# Shaping a Minibinder Against a MarR Family Regulator

A lone tryptophan stands out on a surface crowded with arginines. It belongs to our target, a MarR family winged helix-turn-helix transcriptional regulator from Actinomycetes.

Target sequence: MTDGSIPNTQPLDALEELAWRDLARFFVLAPRCLDEDLQRGANMPISTYSALTHLSEAPDHVLRITELANRVYLSGSRMTRLVDALAADDLVVKRRSTSDARGVDVILTAKGLKRLQLAYPVHLHSVRTRVIDPIPRASLPDFAEVLHAIIVALGREREEL

The starting minibinder, 84 residues long: MREEVLKLIKEEKLTFRSEEEKEETVQVLLAIIAEMKEEFRLNLAEGYTEEEAEEIAMFDYGNEPYFMFQNPAVDKRVLKLLRQ

Predicted structure:
């Protein structure tokens, strides 16, 4: 068929299969390893770290709870439980938009920011040890370039620092 | 639950590059199932239906078994274990 309408369903070849299998396992193993390291070294789940990070990067350190859930990739029910736990520790404050608001704002406190800053060196060490250091220095430019190309194809830009 | 995971691996004919990889996968699946069960329980206690609680658990965790094995039948098997 040469009309260009048929999707390509050819099976992956041996090299493509090898690369894809390891990438797929990376999606599961890396977040779990990073979470274990962060819990051991900073007594903080990775989901908490991610939530506090997104709040710290947001304007005025505020996000709607639904937006925070989207950025951390948690269900609304799980994000609510996480936010309630953070609020109980004074790391965030919840605020309604109106008296019967359908929306809830989550605000990072000074205590929450400090807690994030104390966890940062533990997380950095974990990222270096688990992901970055295993990559040969000579390969790092190509790795960064290839990863960026994949991200662009997925319709997302590499996150700016 | 370990025996159920080992049975799943055998019946779905899942392969591994080493015994170490197999054991790592078993431990990850056990962790996933335990976390999904707890999420399921918490959502039932909050008033969600069983169907809603299952959907929420799948949203939070459900892609991980597929990514480990590249086999959508594994997800269905994990969901059945959730109710045990």
């Amino acid at each position: 068929m040469t009309d260009g309408s048929i999707p390509n369903t050819q099976p992956l070849d041996a090299l493509e299969e090898l690369a894809w299998r390891d990438l797929a396992r990376f999606f599961v193993l890396a977040p779990r390893c990073l979470d274990e390291d962060l819990q051991r070294g900073a007594n903080m789940p990775i989901s908490t770290y991610s939530a506090l990070t997104h709040l710290s990067e947001a304007p005025d350190h505020v996000l709607r709870i639904t937006e925070l859930a989207n950025r951390v990739y948690l269900s609304g029910s799980r994000m609510t439980r996480l936010v309630d736990a953070l609020a109980a520790d004074d790391l965030v404050v919840k605020r309604r938009s109106t008296s019967d608001a359908r929306g809830v704002d989550v605000i990072l406190t000074a205590k929450g920011l400090k807690r994030l800053q104390l966890a940062y060196p533990v997380h950095l060490h974990s990222v270096r040890t688990r992901v970055i250091d295993p990559i040969p220095r000579a390969s790092l430019p190509d790795f960064a370039e290839v990863l960026h190309a994949i991200i662009v194809a997925l319709g997302r830009e590499r996150e700016e620092l | 639950m370990r025996e159920e995971v080992l049975k799943l691996i055998k019946e779905e004919k899942l392969t591994f590059r080493s015994e170490e990889e197999k054991e790592e996968t078993v431990q990850v699946l056990l962790a996933i199932i335990a976390e999904m069960k707890e999420e399921f329980r918490l959502n039932l206690a909050e008033g969600y239906t069983e169907e809603e609680a299952e959907e929420i658990a799948m949203f939070d965790y459900g892609n991980e078994p597929y990514f480990m094995f590249q086999n959508p039948a594994v997800d269905k098997r994990v969901l059945k274990l959730l109710r045990q």

Every structure and outcome here reflects how a prediction model sees the interface, and none comes from the bench. Each variant is built on and compared with the best design so far, the template. Mutations are always in the binder.

## The arginine-rich face

Would you expect L42K, in the binder's second helix, to help it engage the target? No, it is predicted to hinder engagement. Leucine rests against target R81. Lysine keeps that contact but puts a positive charge beside the arginine, so repulsion is the likely cost. Leucine stays.

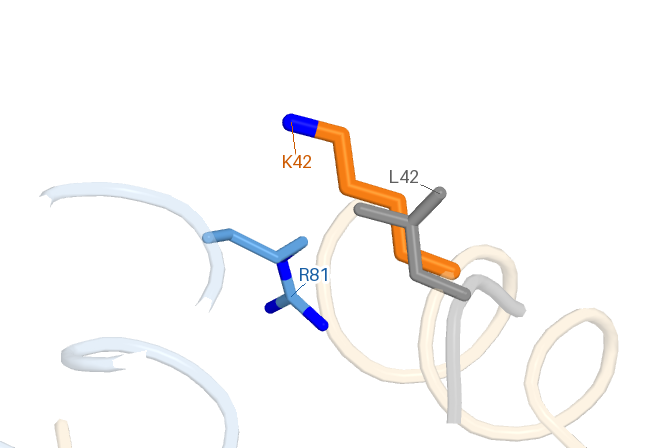
L42K beside target R81, with the old side chain gray, the new one orange and target residues blue. Dashes in these pictures mark polar contacts in a single prediction; a bond that most other predictions lack is treated as absent in the text.

Would E64Q, in the third helix, strengthen the modelled grip? Yes, predicted binding improves, and this variant becomes the template. Glutamine still lies against target V28, while a hydrogen bond replaces the salt bridge to target R32. Farther away, binder E21 switches its salt bridge from target R21 to R25, and target R21 loses both a hydrogen bond with binder T15 and an unfavorable approach to binder R17. The gain may therefore not be local.

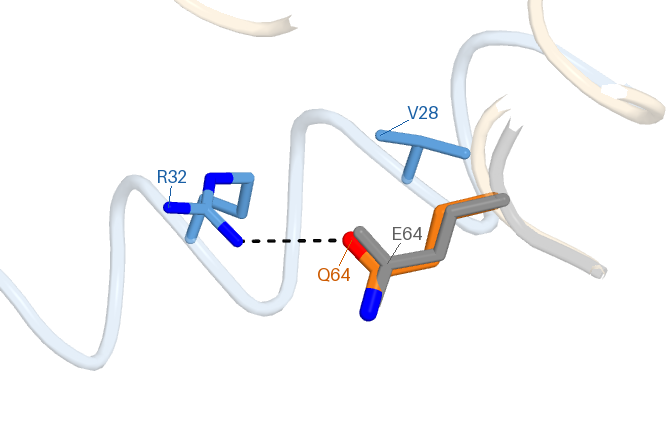
E64Q with target V28 and R32.

Can Q27E, in the second helix, be regarded as beneficial? No, it is predicted to be inconsequential, and we leave it behind. Neither side chain makes lasting contact with the target, so the added charge has no partner.

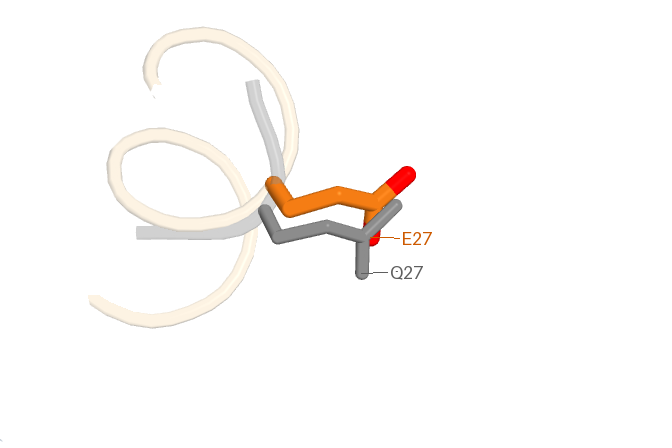
Q27E, with no target residue near enough to draw.

Is there any benefit from pairing T25E with I32Q in that helix? None: the pair is a large predicted liability. In the template, binder T25 hydrogen-bonds to target R25, and binder I32 leans on target R32. The variant cannot be placed reliably on the target, and we cannot tell which mutation is responsible.

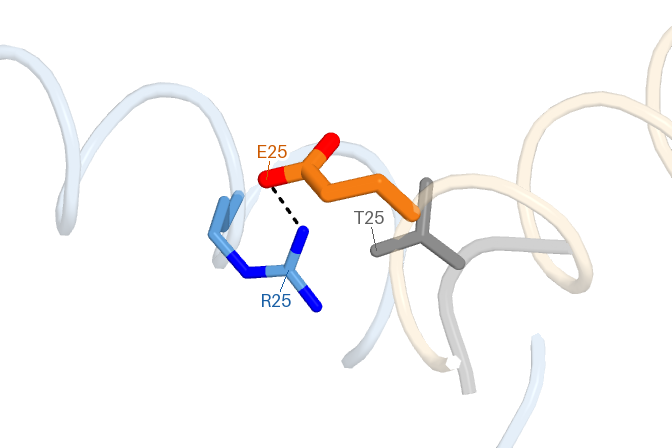
T25E with target R25.

Would F67Y, in the third helix, tighten or loosen the predicted grip? Neither, likely. Phenylalanine nestles against target A24 and F27, whereas tyrosine only grazes target A24, R25 and V28. The extra hydroxyl seems tolerated without offering anything, so phenylalanine remains.

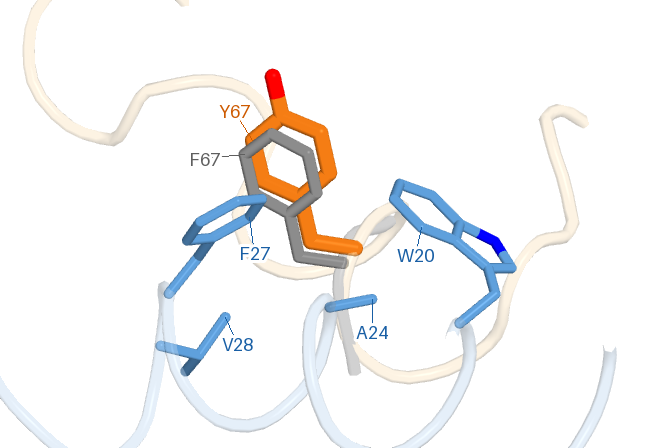
F67Y among target W20, A24, F27 and V28.

Would you expect R17E in a loop, together with L42M in the second helix, to help? No, they are predicted to hinder engagement severely, leaving no dependable bound arrangement. Binder R17 forms a salt bridge with target D22, and binder L42 contacts target R81. A glutamate facing D22 could turn attraction into repulsion, though the methionine may share the blame.

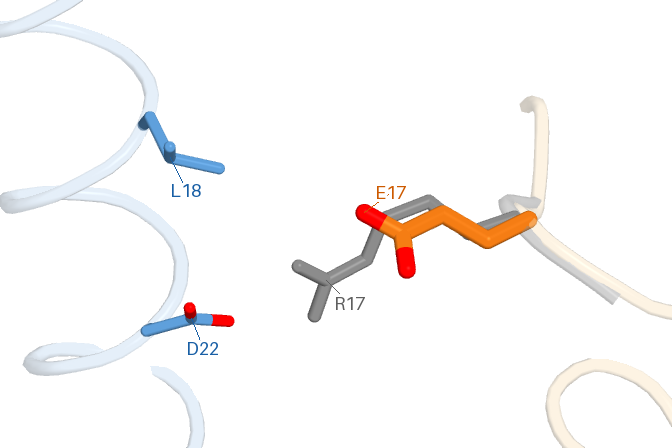
R17E with target L18 and D22, the variant overlaid on the template's pose.

## The rim of the interface and beyond

Would R77E, in the binder's fourth helix, strengthen the modelled grip? No, predicted binding stays roughly where it was, and the template is unchanged. Neither residue holds a contact with the target. Elsewhere, binder E24 loses its salt bridge to target R25 at no evident cost.

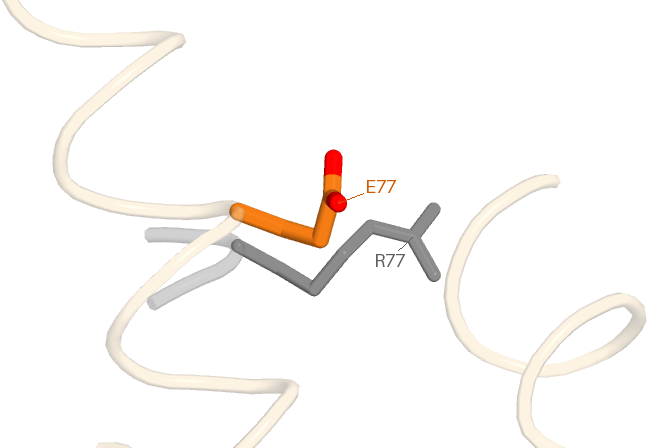
R77E, with no target residue within drawing range.

Can A31Y, in the second helix, be counted as beneficial? No, it is strongly detrimental in the prediction. Alanine just brushes target R32, and with tyrosine the binder finds no convincing placement. There may be too little room for an aromatic ring.

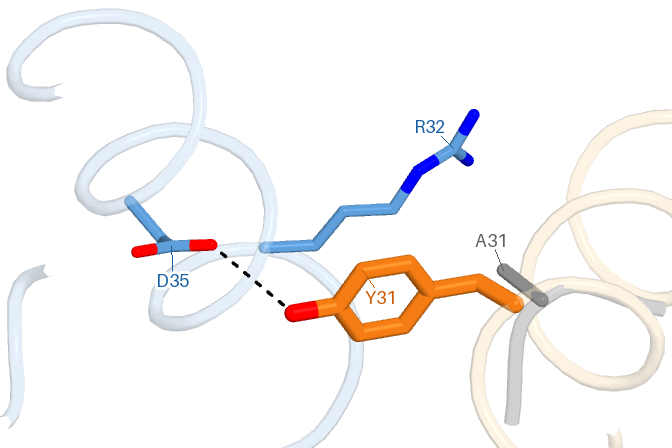
A31Y near target R32 and D35.

Is there any benefit from Q70N, in the loop after the third helix? No predicted benefit, and no harm. Both amides hydrogen-bond to the target's tryptophan, W20, which suggests that either length can reach it. We keep glutamine.

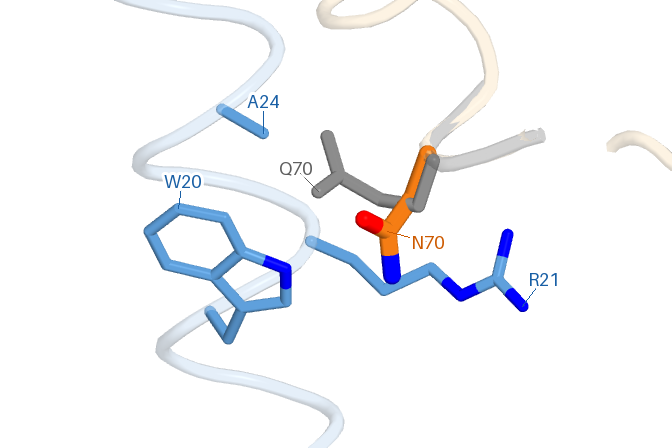
Q70N with target W20, R21 and A24.

## The target's S75 loop and the flanking helices

Would F59V, in the third helix, tighten or loosen the modelled grip? Loosen it, by a wide predicted margin. Phenylalanine covers target L74 and S75, while valine scarcely reaches S75. Binder Q70 also loses its hydrogen bond to target W20. The small, branched side chain apparently cannot replace the ring's broad surface.

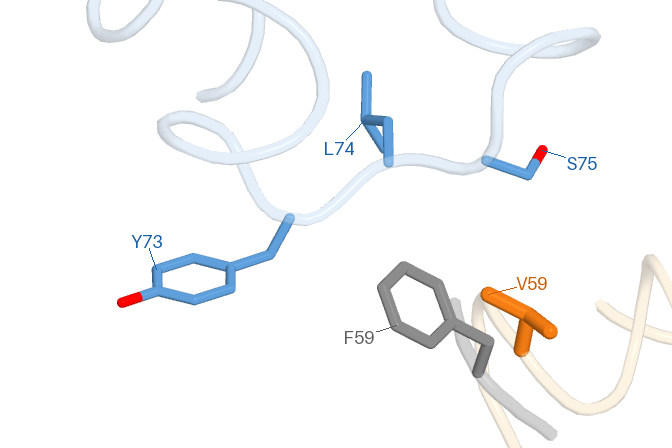
F59V beside target Y73, L74 and S75.

Would you expect D60S, one position along, to help? No, predicted engagement suffers greatly, and the binder's position becomes uncertain. Aspartate hydrogen-bonds to both the backbone and the side chain of target S75 and sits against target R78. Serine is shorter and uncharged, and probably cannot sustain that arrangement.

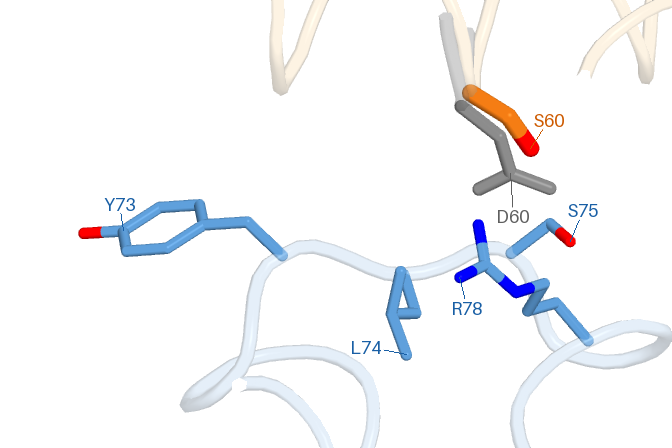
D60S with target Y73, L74, S75 and R78, the variant overlaid on the template's pose.

Would I32M with N43H, both in the second helix, strengthen the computed grip? No, the prediction is far weaker and offers no trustworthy placement. In the template, binder I32 meets target R32, and binder N43 hydrogen-bonds to target S77 and R81. A histidine ring may not match the amide's geometry, but neither mutation is tested alone.

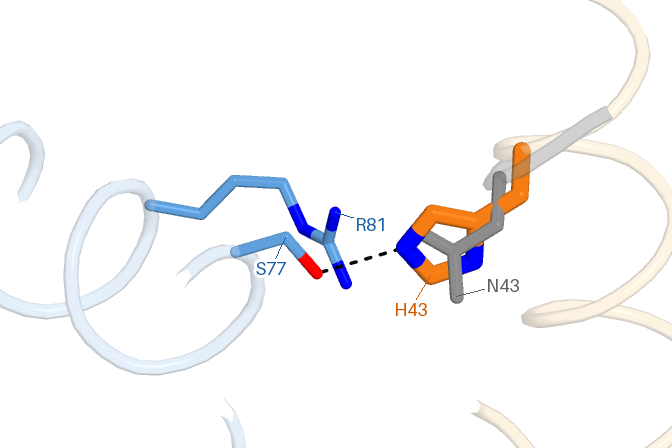
N43H with target S77 and R81.

Can T25S in the second helix, combined with R77E in the fourth, be regarded as beneficial? Yes, the prediction improves, and both enter the template. Serine preserves threonine's hydrogen bond to target R25, while binder position 77 still has no stable partner. Binder T15 and E21 regain their bonds to target R21, although binder E21 lets go of its bridge to target R25 and binder Y61 of its bond to target R78. Since R77E alone changes little, the gain probably comes from T25S or from the combination.

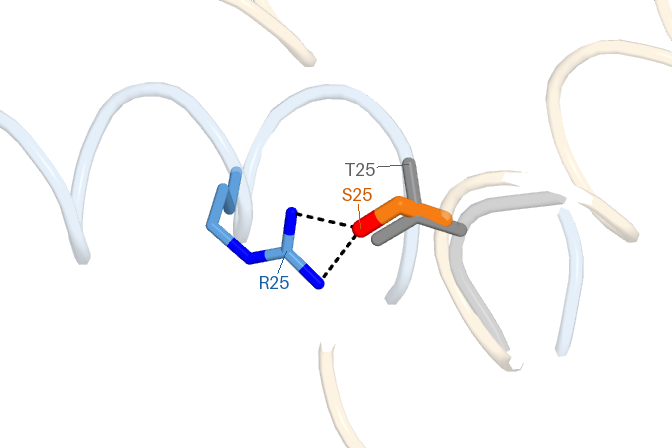
T25S with target R25.

Is there any benefit from D60W, in the third helix? None: it is a major predicted liability. Tryptophan spreads across target Y73, L74 and S75 but gives up aspartate's hydrogen bonds to S75. Nearby, binder F59 loses target L74, binder Y48 loses target S77, and binder N43 loses its bond to target R81. Taken with D60S, this suggests that the loop favors a precise polar fit that bulk cannot replace.

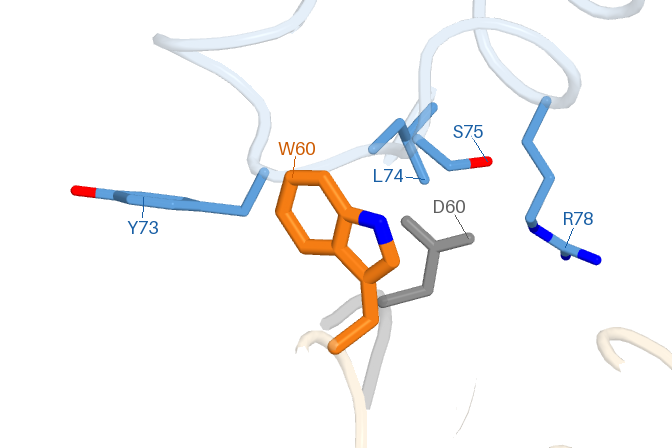
D60W with target Y73, L74, S75 and R78.

## Around the target's R21 to R32 helix

Would Q64E, restoring the third helix's original glutamate, tighten or loosen the predicted grip? Neither, likely, so glutamine stays. The hydrogen bond to target R32 becomes a salt bridge again, and contact with target V28 persists. Glutamine's earlier advantage thus seems to depend on the surrounding sequence.

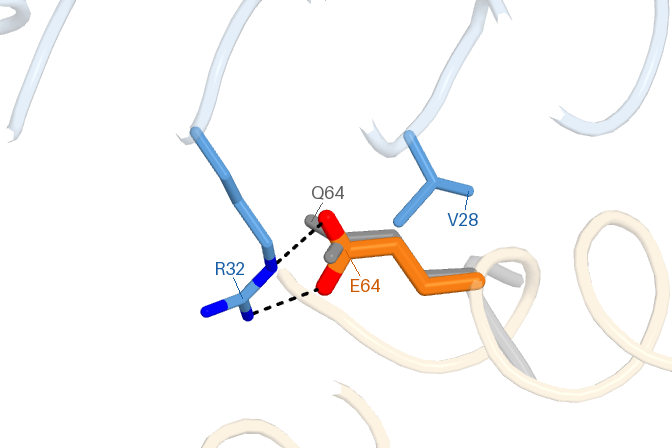
Q64E with target V28 and R32.

Would you expect the neighboring P65L to help? Yes, it is predicted to help, and it joins the template. Neither residue keeps a contact with the target, but binder E21 regains its salt bridge to target R25, and binder Y61 its hydrogen bond to target R78, as binder D60 eases away from that arginine. Proline lacks the backbone hydrogen that a regular helix uses, so leucine may act by steadying the third helix.

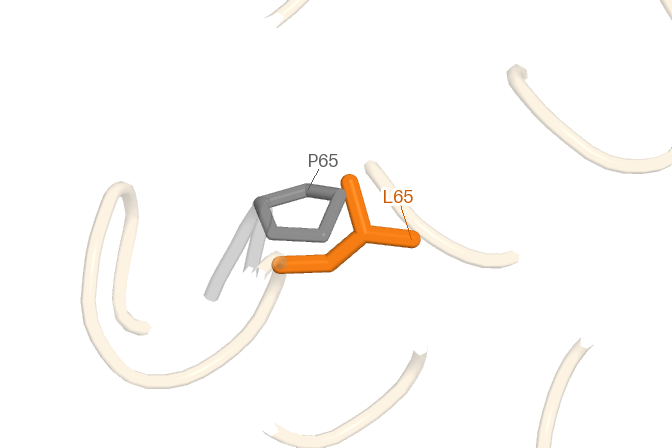
P65L, with no target residue close enough to show.

Would Q27E strengthen the modelled grip of this newer template? No, predicted binding again stays about level, and glutamine is retained. This second-helix position has no consistent target partner before or after. Binder Q70 loses its hydrogen bond to target W20 with little apparent effect.

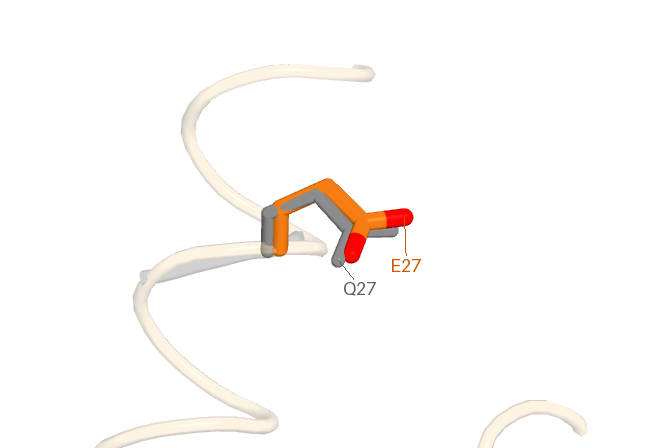
Q27E, with no target residue near enough to appear.

Can E21N in the second helix, with M68Y in the third, be regarded as beneficial? No, the pair is predicted to be highly detrimental, and no reliable complex emerges. Binder E21 forms salt bridges with target R21 and R25, while binder M68 fits against target R25, V28 and L29. Asparagine removes the charge and tyrosine replaces a flexible chain with a rigid ring, so either or both could be at fault.

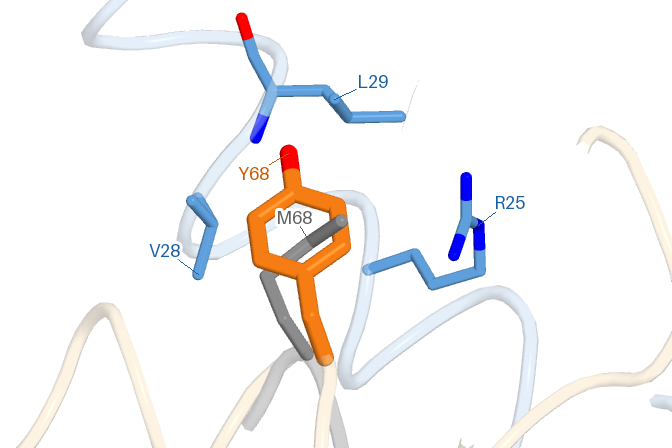
M68Y with target R25, V28 and L29, the variant overlaid on the template's pose.

## The whole interface

The best design carries T25S, E64Q, P65L and R77E. It is predicted to engage far better than the starting binder, with a confidently modelled interface.

Its sequence: MREEVLKLIKEEKLTFRSEEEKEESVQVLLAIIAEMKEEFRLNLAEGYTEEEAEEIAMFDYGNQLYFMFQNPAVDKEVLKLLRQ

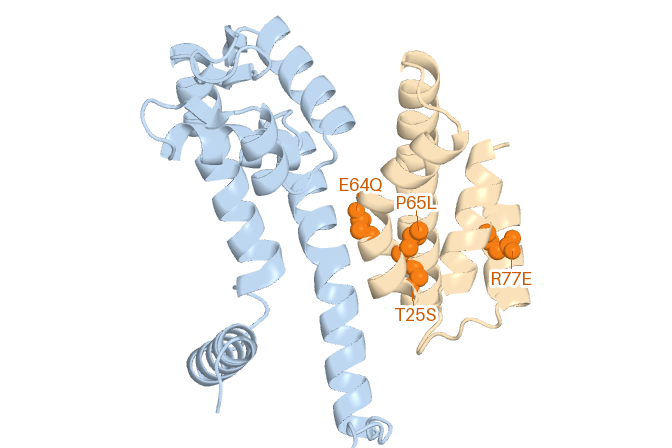
The final complex, with the target pale blue, the binder pale orange and side chains that differ from the start as orange spheres.

So what does this target want? The predictions most clearly favor a broad hydrophobic ring at binder position 59 and aspartate at 60, set against the target's L74 and S75. In the favored design, binder E21, E24, E35 and E46 meet the target's arginines, binder R17 pairs with target D22, and binder S25, N43, Y61 and Q64 supply hydrogen bonds. Binder L42, F67 and M68 add nonpolar contact, and an amide at 70 reaches target W20. Many of these roles are seen in the model without being tested singly.

Away from direct contact, the predictions prefer leucine to proline at binder position 65. They argue against positive charge at 42, a bulky ring at 31, a small side chain at 59, and trading the hydrogen bonds at 60 for size. They also show no gain from an added negative charge alone where it has no target partner.